# A minibinder against a Paraburkholderia dehydrogenase

## The starting design and how it sits

The starting design is a 66-residue minibinder that lays its first strand along a strand of the target, an NAD(P)-dependent dehydrogenase of the short-subunit alcohol dehydrogenase family from Paraburkholderia.

Target sequence: MTLDDWQLVLSTNLTGQFLTCQAAVKEFRRRGPTTVSKALGKLICMSSVHEVIPWAGHVNYAASKGGIQMFMKSLAQEVAPERIRVNSIAPGAIRTRINQDAWDSQAALDKLLQLIPYRRVGAVEDIGKAAVWLASDESDYVVGTTLFVDGGMTLYPGFSNNG

Starting binder sequence: MLDPEWRGVNVLVVDGDNLLVLPDGREPFVRPVPFRRGRRPRPDSDSPDSEIFLAAAEEIARVRLR

Predicted structure:
């Protein structure tokens, strides 16, 4: 891994989220309260199960997602008195065209499902519905949390069979 | 001065890009991060996350926030 490879991921996933969230908070403050929400504003940071699960060969990605966790929680604490809610979504294994080879044979699928207690690969719609909930007033008391949408991937699957 | 397209934003989904969700029924839209970051990650290093992000944006746009 080159320094350029490291810096690219960190600048995109971590620095980019910081700058974008900073600009959004400024706009929330300028605009002021609205009639469409109880919150002055809401930030949903896209994270990953790899904010807590190590991933060999991906130290730059995992570092960026771990950094998003503490950035998100720190910002959430800072702006909550202004009724700005900051949360994250951490997807697990989600079917996409790019990752098709991870689930496109029975052997690959069976291996992947060993990591997923719920026994199915997620769909992008699973993430979208979670995002809608965090964006709505139905989650008005949810502040500074990472919502893992992962079929249980962050649990310890070995204990699912009496350990 | 903030980009005029950001006016009124109430919800922002952030993953290297951003989704601006505006009040009063205006259509949400996806925008590149307005700040310099050098270059975007290559598709094979960030492509699953990008697809997931876009699906989240589409679902929010389809449901229209309460």
């Amino acid at each position: 891994m080159t320094l350029d490879d490291w810096q690219l991921v960190l600048s995109t996933n971590l620095t980019g989220q910081f700058l974008t969230c900073q600009a959004a908070v400024k706009e929330f403050r300028r605009r002021g309260p609205t009639t469409v929400s109880k919150a002055l504003g809401k930030l949903i940071c896209m994270s990953s199960v790899h904010e807590v699960i190590p991933w060999a060969g991906h130290v730059n990605y995992a570092a960026s997602k771990g950094g998003i966790q503490m950035f998100m929680k720190s910002l959430a604490q800072e702006v909550a008195p202004e009724r700005i809610r900051v949360n994250s979504i951490a997807p697990g294994a989600i079917r996409t065209r790019i990752n098709q080879d991870a689930w496109d044979s029975q052997a690959a699928l069976d291996k992947l499902l060993q990591l997923i207690p719920y026994r199915r690969v997620g769909a992008v719609e699973d993430i979208g519905k979670a995002a809608v909930w965090l964006a709505s007033d139905e989650s008005d008391y949810v502040v500074g949390t990472t919502l893992f949408v992962d079929g249980g991937m962050t649990l310890y699957p070995g204990f699912s069979n009496n350990g | 001065m903030l980009d005029p397209e950001w006016r009124g934003v109430n919800v922002l989904v952030v993953d290297g890009d951003n989704l601006l969700v505006l009040p009063d029924g205006r259509e949400p839209f996806v925008r590149p991060v307005p700040f310099r970051r050098g270059r975007r990650p290559r598709p094979d290093s960030d492509s699953p996350d990008s697809e997931i992000f876009l699906a989240a944006a589409e679902e929010i746009a389809r449901v229209r926030l309460r």

Binder residues 10 to 14 form backbone hydrogen bonds with target Lys42, Ile44 and Met46. On one side of this pairing, binder Leu2, Trp6, Val9 and Phe35 rest on the target helix that carries Thr20, Ala23 and Glu27. On the other, the binder's helix lies across target Ile94, Val124, Ile127 and Val132.

All structures here are computer models, and every binding outcome is a prediction drawn from them, not a measurement. Each design mutates the best binder so far, called the parent sequence, and is compared with it.

## The paired strand and its surroundings

The first design combines Leu12Arg, Pro41Glu and Glu59Asp, and computed binding goes down. It has no reliable modelled pose, so only the old contacts offer clues. Leu12 sits against target Thr20, Ala24 and Leu43, a mostly nonpolar patch that probably suits a charged arginine poorly. Pro41 only grazes the target, while the shorter Asp59 might not reach target Gly128 and Val132.

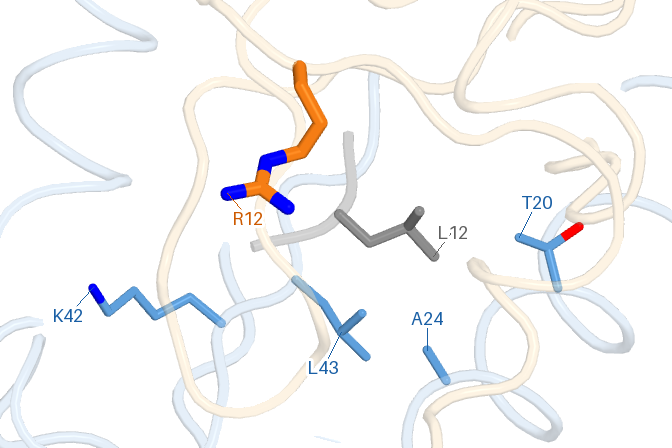
Leu12Arg laid onto the parent's pose near target Thr20, Ala24 and Leu43, with the old side chain gray, the new one orange and target residues blue. The close-ups each come from a single predicted structure, whose polar contacts are dashed; some don't hold up in repeat predictions, and the text doesn't count them.

With Pro23Asp, Arg37Lys and Arg39Glu, predicted binding is essentially unchanged. Position 23 stays clear of the target, position 37 loses a faint contact with target Ser11, and Glu39 just brushes target Leu19. Such peripheral positions appear to accept different charges. The parent sequence stays.

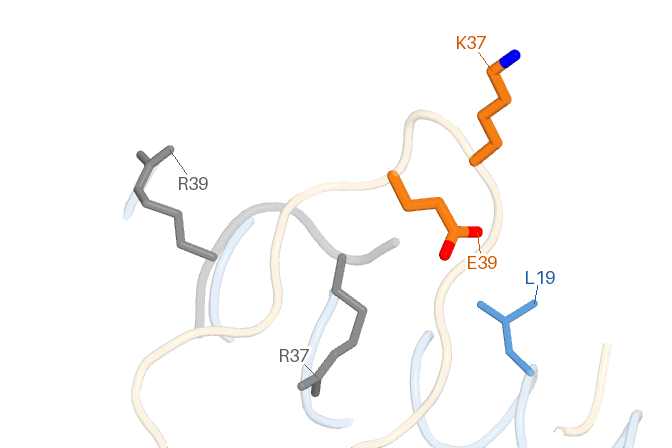
Arg37Lys and Arg39Glu near target Leu19, with the old binder laid onto the new pose.

The set Leu12Val, Phe35Asn and Asp49Ser is predicted to be tolerated, though it is not adopted. Val12 loses target Thr20 but keeps Ala24, Leu43 and the backbone pairing. Asn35 gives up packing on target Leu19 and Ala23, and Ser49 loses the hydrogen bond to target Tyr61 and the salt bridge to Lys65. Those loop contacts seem dispensable here.

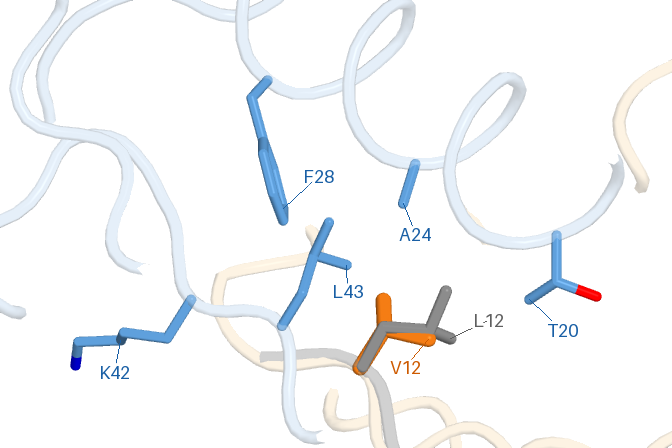
Leu12Val beside target Thr20, Ala24 and Leu43.

Val9Asn, Ser47Val and Ile60Glu together are predicted to impair binding. Val9 packs against target Glu27 and Phe28, and Ile60 against target Ala131 and Val132, whereas Ser47 hardly reaches the target. No dependable pose emerges, but putting polar groups at two packed positions is a plausible cause.

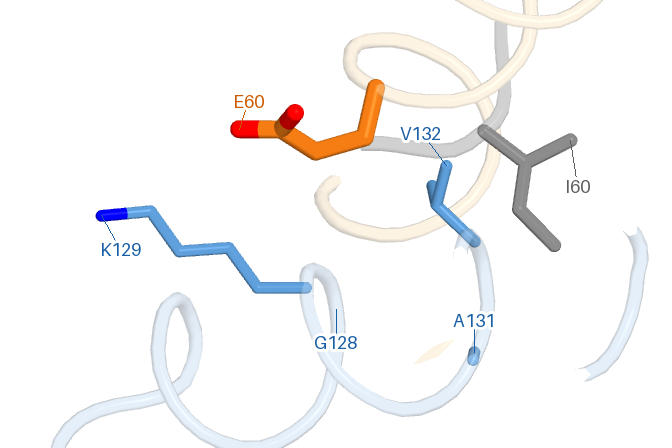
Ile60Glu with target Gly128, Ala131 and Val132.

For Val13Ala with Arg37Leu, predicted affinity is lower, and the binder cannot be placed with confidence. Val13 covers target Ile44 and Met46; alanine offers less surface and is a poorer strand former. Arg37 only skims target Ser11, making position 13 the likelier culprit.

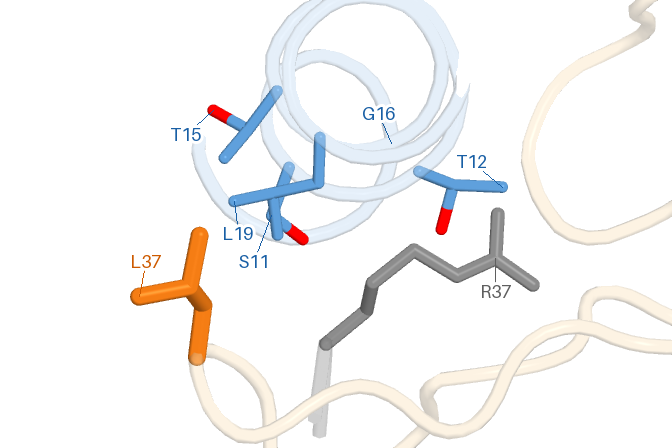
Arg37Leu near target Ser11, Thr15 and Leu19.

Combining Val11Phe, Leu12Met and Pro41Met is predicted to be damaging. Val11 fits against target Lys42 and Ala135, where a ring may be too bulky. Met12 also replaces a branched side chain facing target Ala24 and Leu43 with a more flexible one. Without a trustworthy pose, neither effect can be separated from the change at marginal Pro41.

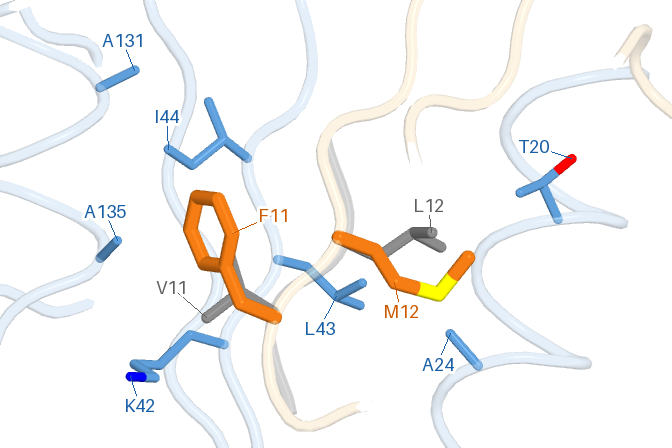
Leu12Met and Val11Phe among target Ala24, Lys42, Leu43 and Ala135.

## The opening loop, the strand and the helix

When Trp6His joins Ile52Ala, computed binding falls. Trp6 covers target Ala23 and Ala24, and Ile52 nestles among target Pro91, Ile94, Thr96 and Ile127. The new arrangement is uncertain, but both mutations remove nonpolar surface, which could loosen either flank of the strand.

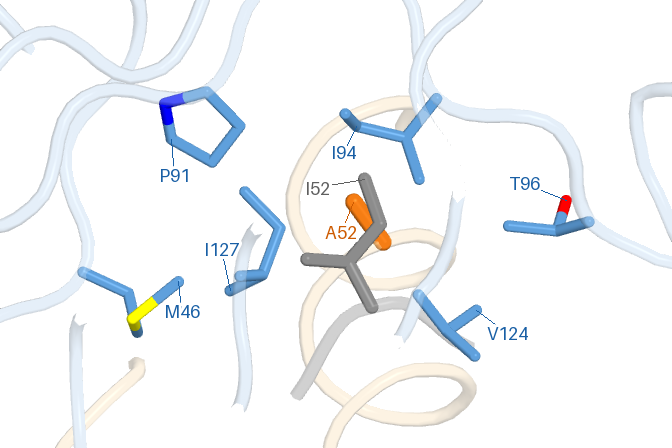
Ile52Ala among target Pro91, Ile94, Thr96 and Ile127.

The next design carries Pro4Glu, Asn10Asp and Leu12Val, and predicted binding is improved. Asp10 trades asparagine's hydrogen bonds to the backbone of target Ala39 and Leu40 for a salt bridge with target Lys42, while keeping the strand pairing. Val12 again holds target Ala24 and Leu43, and position 4 has no lasting contact before or after. The charge pair is an attractive explanation, although it is not tested alone. All three mutations enter the parent sequence.

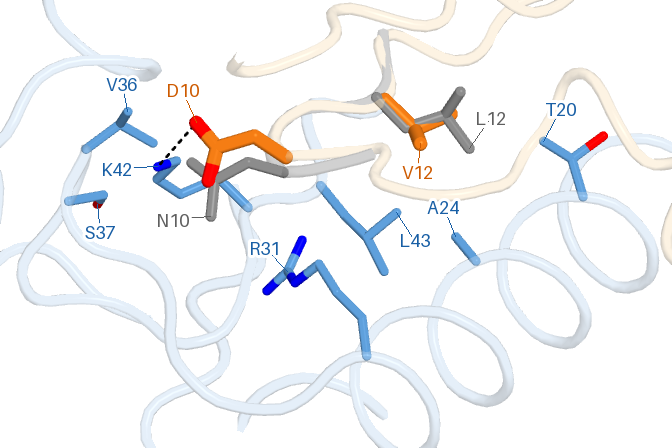
Asn10Asp and Leu12Val with target Ala24, Lys42 and Leu43.

Trp6His, Gly8Glu and Ile52Phe together send predicted affinity far lower, with no credible pose. Gly8 makes a backbone hydrogen bond to target Glu27, so a glutamate here could strain the loop and bring like charges together. Phe52 may crowd target Ile94 and Ile127, and His6 again reduces the nonpolar cover over target Ala23 and Ala24.

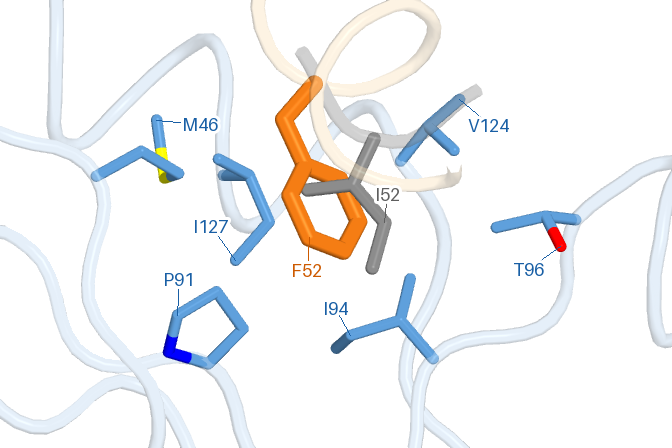
Ile52Phe among target Ile94, Thr96 and Ile127.

Leu19Phe with Phe53Leu leaves computed binding about level, so the parent sequence stands. Neither side chain at position 19 holds a steady contact, and both at position 53 only graze target Met46. Elsewhere, binder Val14 gains packing on target Cys45 while binder Asp49 loses its polar links to target Tyr61 and Lys65, changes that may offset each other.

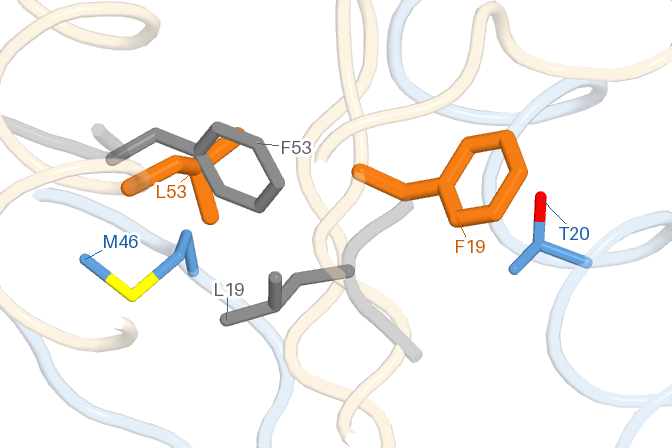
Phe53Leu and Leu19Phe with target Met46 and Thr20.

Val11Lys, Val14Ser and Asn18Leu are predicted to be severely damaging as a set. Val11 packs on target Lys42 and Ala135, Val14 on Gln17, Thr20 and Cys21, and Asn18 on Thr20. No pose is well supported. Lys11 would bring positive charge beside the target's lysine and Ser14 would remove packing, so the strand is probably weakened at both ends.

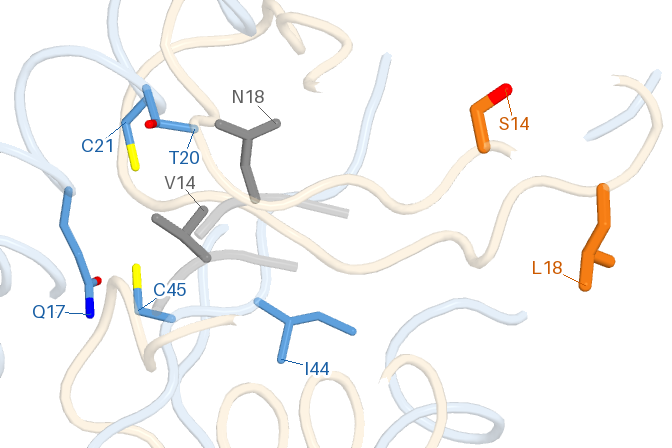
Val14Ser and Asn18Leu laid onto the parent's pose near target Gln17, Thr20 and Cys21.

A design with Trp6Leu, Pro48Val and Phe53Val shows little change in predicted affinity and is not kept. Leu6 still packs on target Ala23 and Ala24, suggesting that a nonpolar side chain suffices without a ring. Val48 leaves proline's partners, target Ile98 and Asn99, and makes only glancing contacts. Position 53 remains just within reach of target Met46.

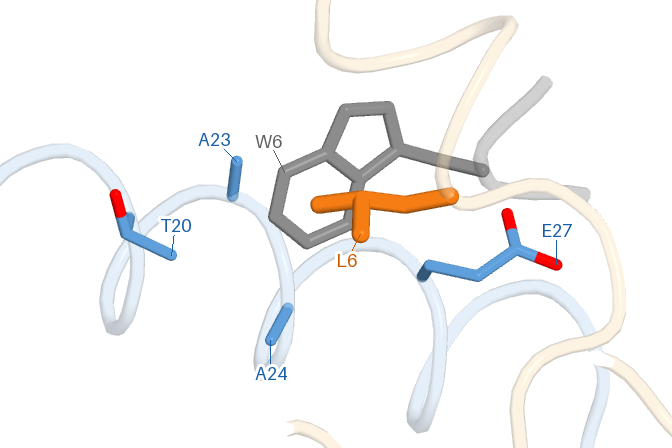
Trp6Leu over target Ala23 and Ala24.

With Asp15Tyr, Phe35Ser and Ala55Leu, predicted binding is reduced and the pose becomes unreliable. Tyr15 cannot reproduce the salt bridge to target Lys65, Ser35 lacks the ring that covers the target helix from Ser11 to Leu19, and Leu55 may crowd target Val124. A polar residue at 35 was tolerated earlier, which shifts some suspicion to the two bulkier replacements.

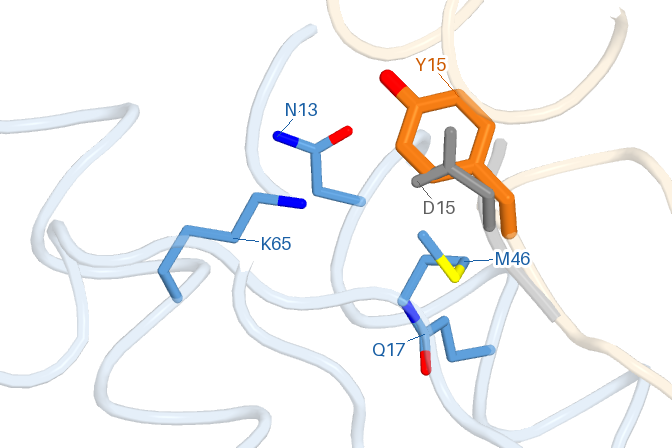
Asp15Tyr near target Met46 and Lys65.

## The second strand and the edges of the interface

Leu19Phe, Leu22Val and Pro43Leu together are predicted to be advantageous, and all join the parent sequence. Phe19 now packs on target Thr20, which the leucine did not, while positions 22 and 43 stay off the target. Binder Asp24 also reaches target Val36, and binder Asp15 loses its bridge to target Lys65. Because Leu19Phe appeared earlier without a gain, the other mutations may help indirectly, perhaps by positioning the ring.

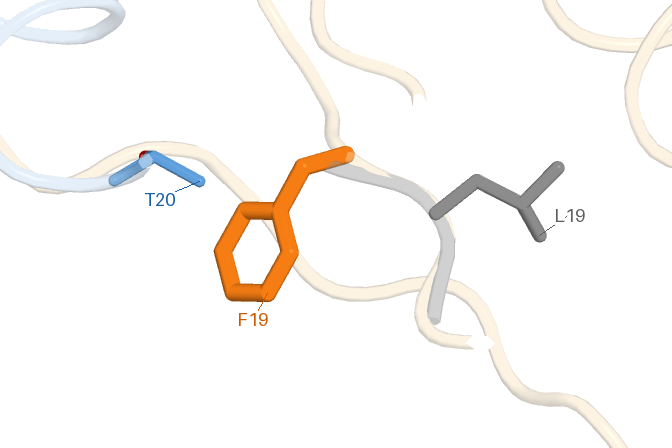
Leu19Phe beside target Thr20.

Pairing Asp10Glu with Ile52Met lowers computed binding. Glu10 keeps the backbone bond and salt bridge to target Lys42 and adds packing on Val36. Met52 keeps target Ile94 and Ile127, exchanging Thr96 for Pro91. These contacts do not explain the drop, though longer, more flexible side chains may cost more to hold in place.

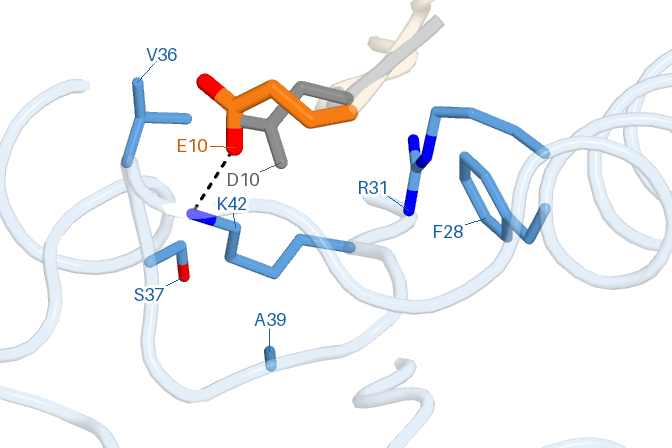
Asp10Glu with target Val36 and Lys42.

For Val9Lys with Asp10Leu, computed binding goes down sharply, and no convincing pose remains. Leu10 cannot form the salt bridge with target Lys42. Lys9 puts a charge where valine packs on target Phe28 and Glu27, near target Arg31. Either could unsettle the start of the paired strand.

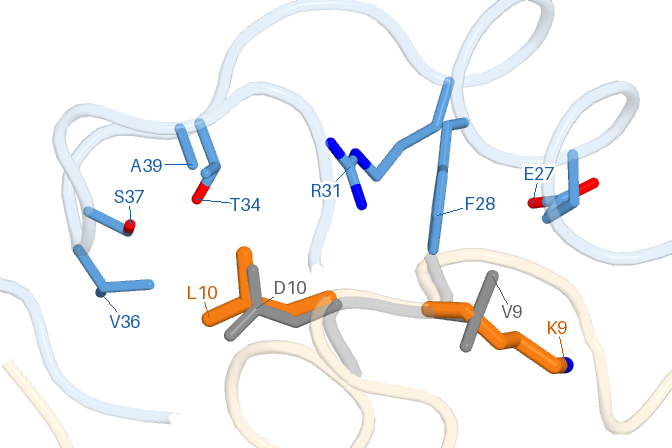
Asp10Leu and Val9Lys near target Glu27, Phe28 and Arg31.

Asp44Pro with Phe53Leu is predicted to improve binding, and both are carried forward. Asp44 has no steady partner, whereas Pro44 packs on target Trp55 and Tyr61; proline often sits well against aromatic rings and also stiffens a loop. Leu53 still only brushes target Met46, and binder Glu51 gains a salt bridge to target Arg97. Phe53Leu appeared earlier without benefit, so the proline is the likelier contributor.

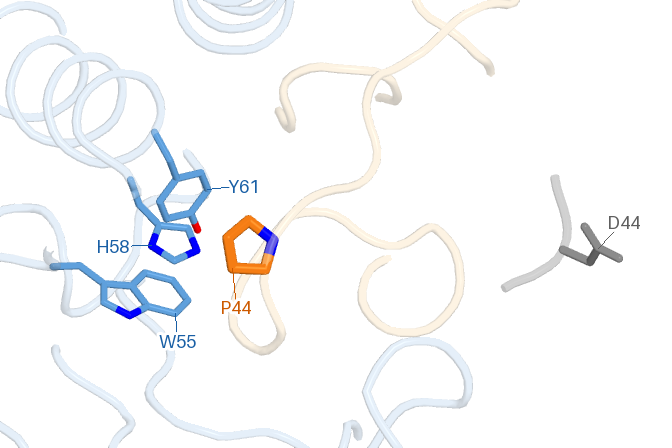
Asp44Pro near target Trp55 and Tyr61, with the old binder laid onto the new pose.

With Leu2Tyr, Pro23Val and Arg37Asp, predicted affinity is higher, and the design becomes the parent sequence. Leu2 has by now lost steady contact, but Tyr2 packs on target Thr20 and Ala23 and hydrogen bonds to Thr20, whose methyl and hydroxyl groups suit a tyrosine. Positions 23 and 37 stay off the target, while binder Arg39 gains a hydrogen bond to target Ser11. Tyr2 is the most direct explanation, though it is not isolated.

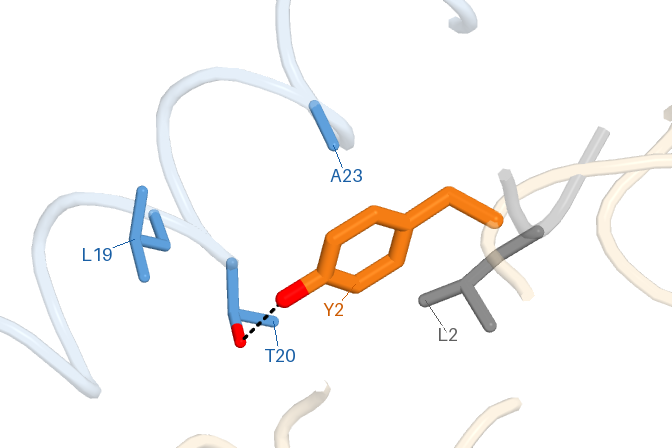
Leu2Tyr with target Leu19, Thr20 and Ala23.

Arg7Val, Phe19Tyr and Leu53Phe together are predicted to impair binding greatly. Val7 removes a positive charge near target Arg30, Phe53 packs on target Met46, and binder Asp49 regains target Tyr61 and Lys65, all seemingly favorable changes. However, Tyr19 loses phenylalanine's contact with target Thr20, and binder Tyr2 loses both its packing and its hydrogen bond there. Uncovering Thr20 may outweigh the gains.

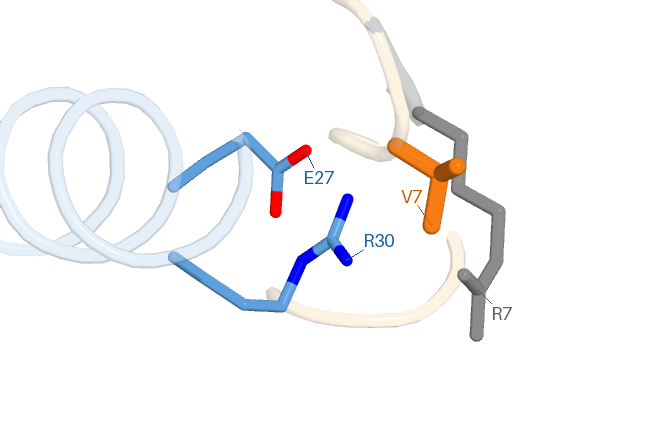
Arg7Val near target Glu27 and Arg30.

## What this target wants from a binder

The best design is the one that introduces Leu2Tyr, Pro23Val and Arg37Asp. It also inherits Pro4Glu, Asn10Asp, Leu12Val, Leu19Phe, Leu22Val, Pro43Leu, Asp44Pro and Phe53Leu. Its predicted binding is far better than that of the starting design, and its interface is modelled with confidence.

Final binder sequence: MYDEEWRGVDVVVVDGDNFLVVVDGREPFVRPVPFRDGRRPRLPSDSPDSEILLAAAEEIARVRLR

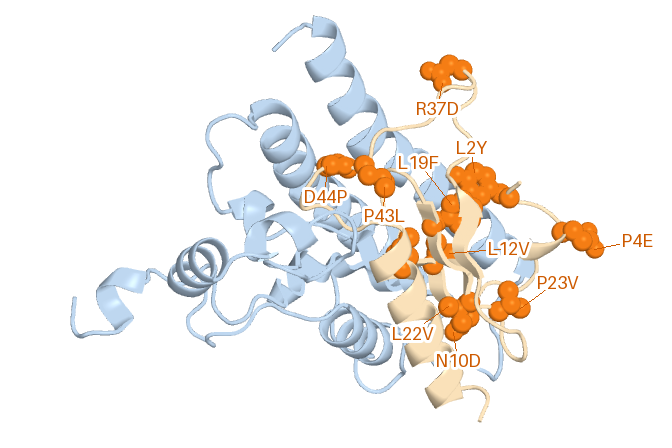
The final complex, with the target pale blue, the binder pale orange and side chains that differ from the start as orange spheres.

The predictions favor a binder strand paired with target Lys42, Ile44 and Met46, with compact nonpolar side chains at binder positions 9 and 11 to 14, and aspartate at 10 to meet target Lys42. Beside it, they favor Tyr2 and Phe19 on target Thr20, a sizeable nonpolar residue at 6 over target Ala23 and Ala24, and glycine at 8. On the binder's helix, they favor Ile52 against target Ile94 and Ile127, a small Ala55 against Val124, and Ile60 against Val132. Proline at 44 is also favored, although its aromatic contacts are not evident in the final model.

Since mutations always come in groups, these preferences are inferences. The predictions argue against charged or polar groups at the strand's packed positions, extra bulk at 11 or 55, departures from isoleucine at 52, and changes that uncover target Thr20. They leave more freedom at outlying binder positions such as 23 and 37.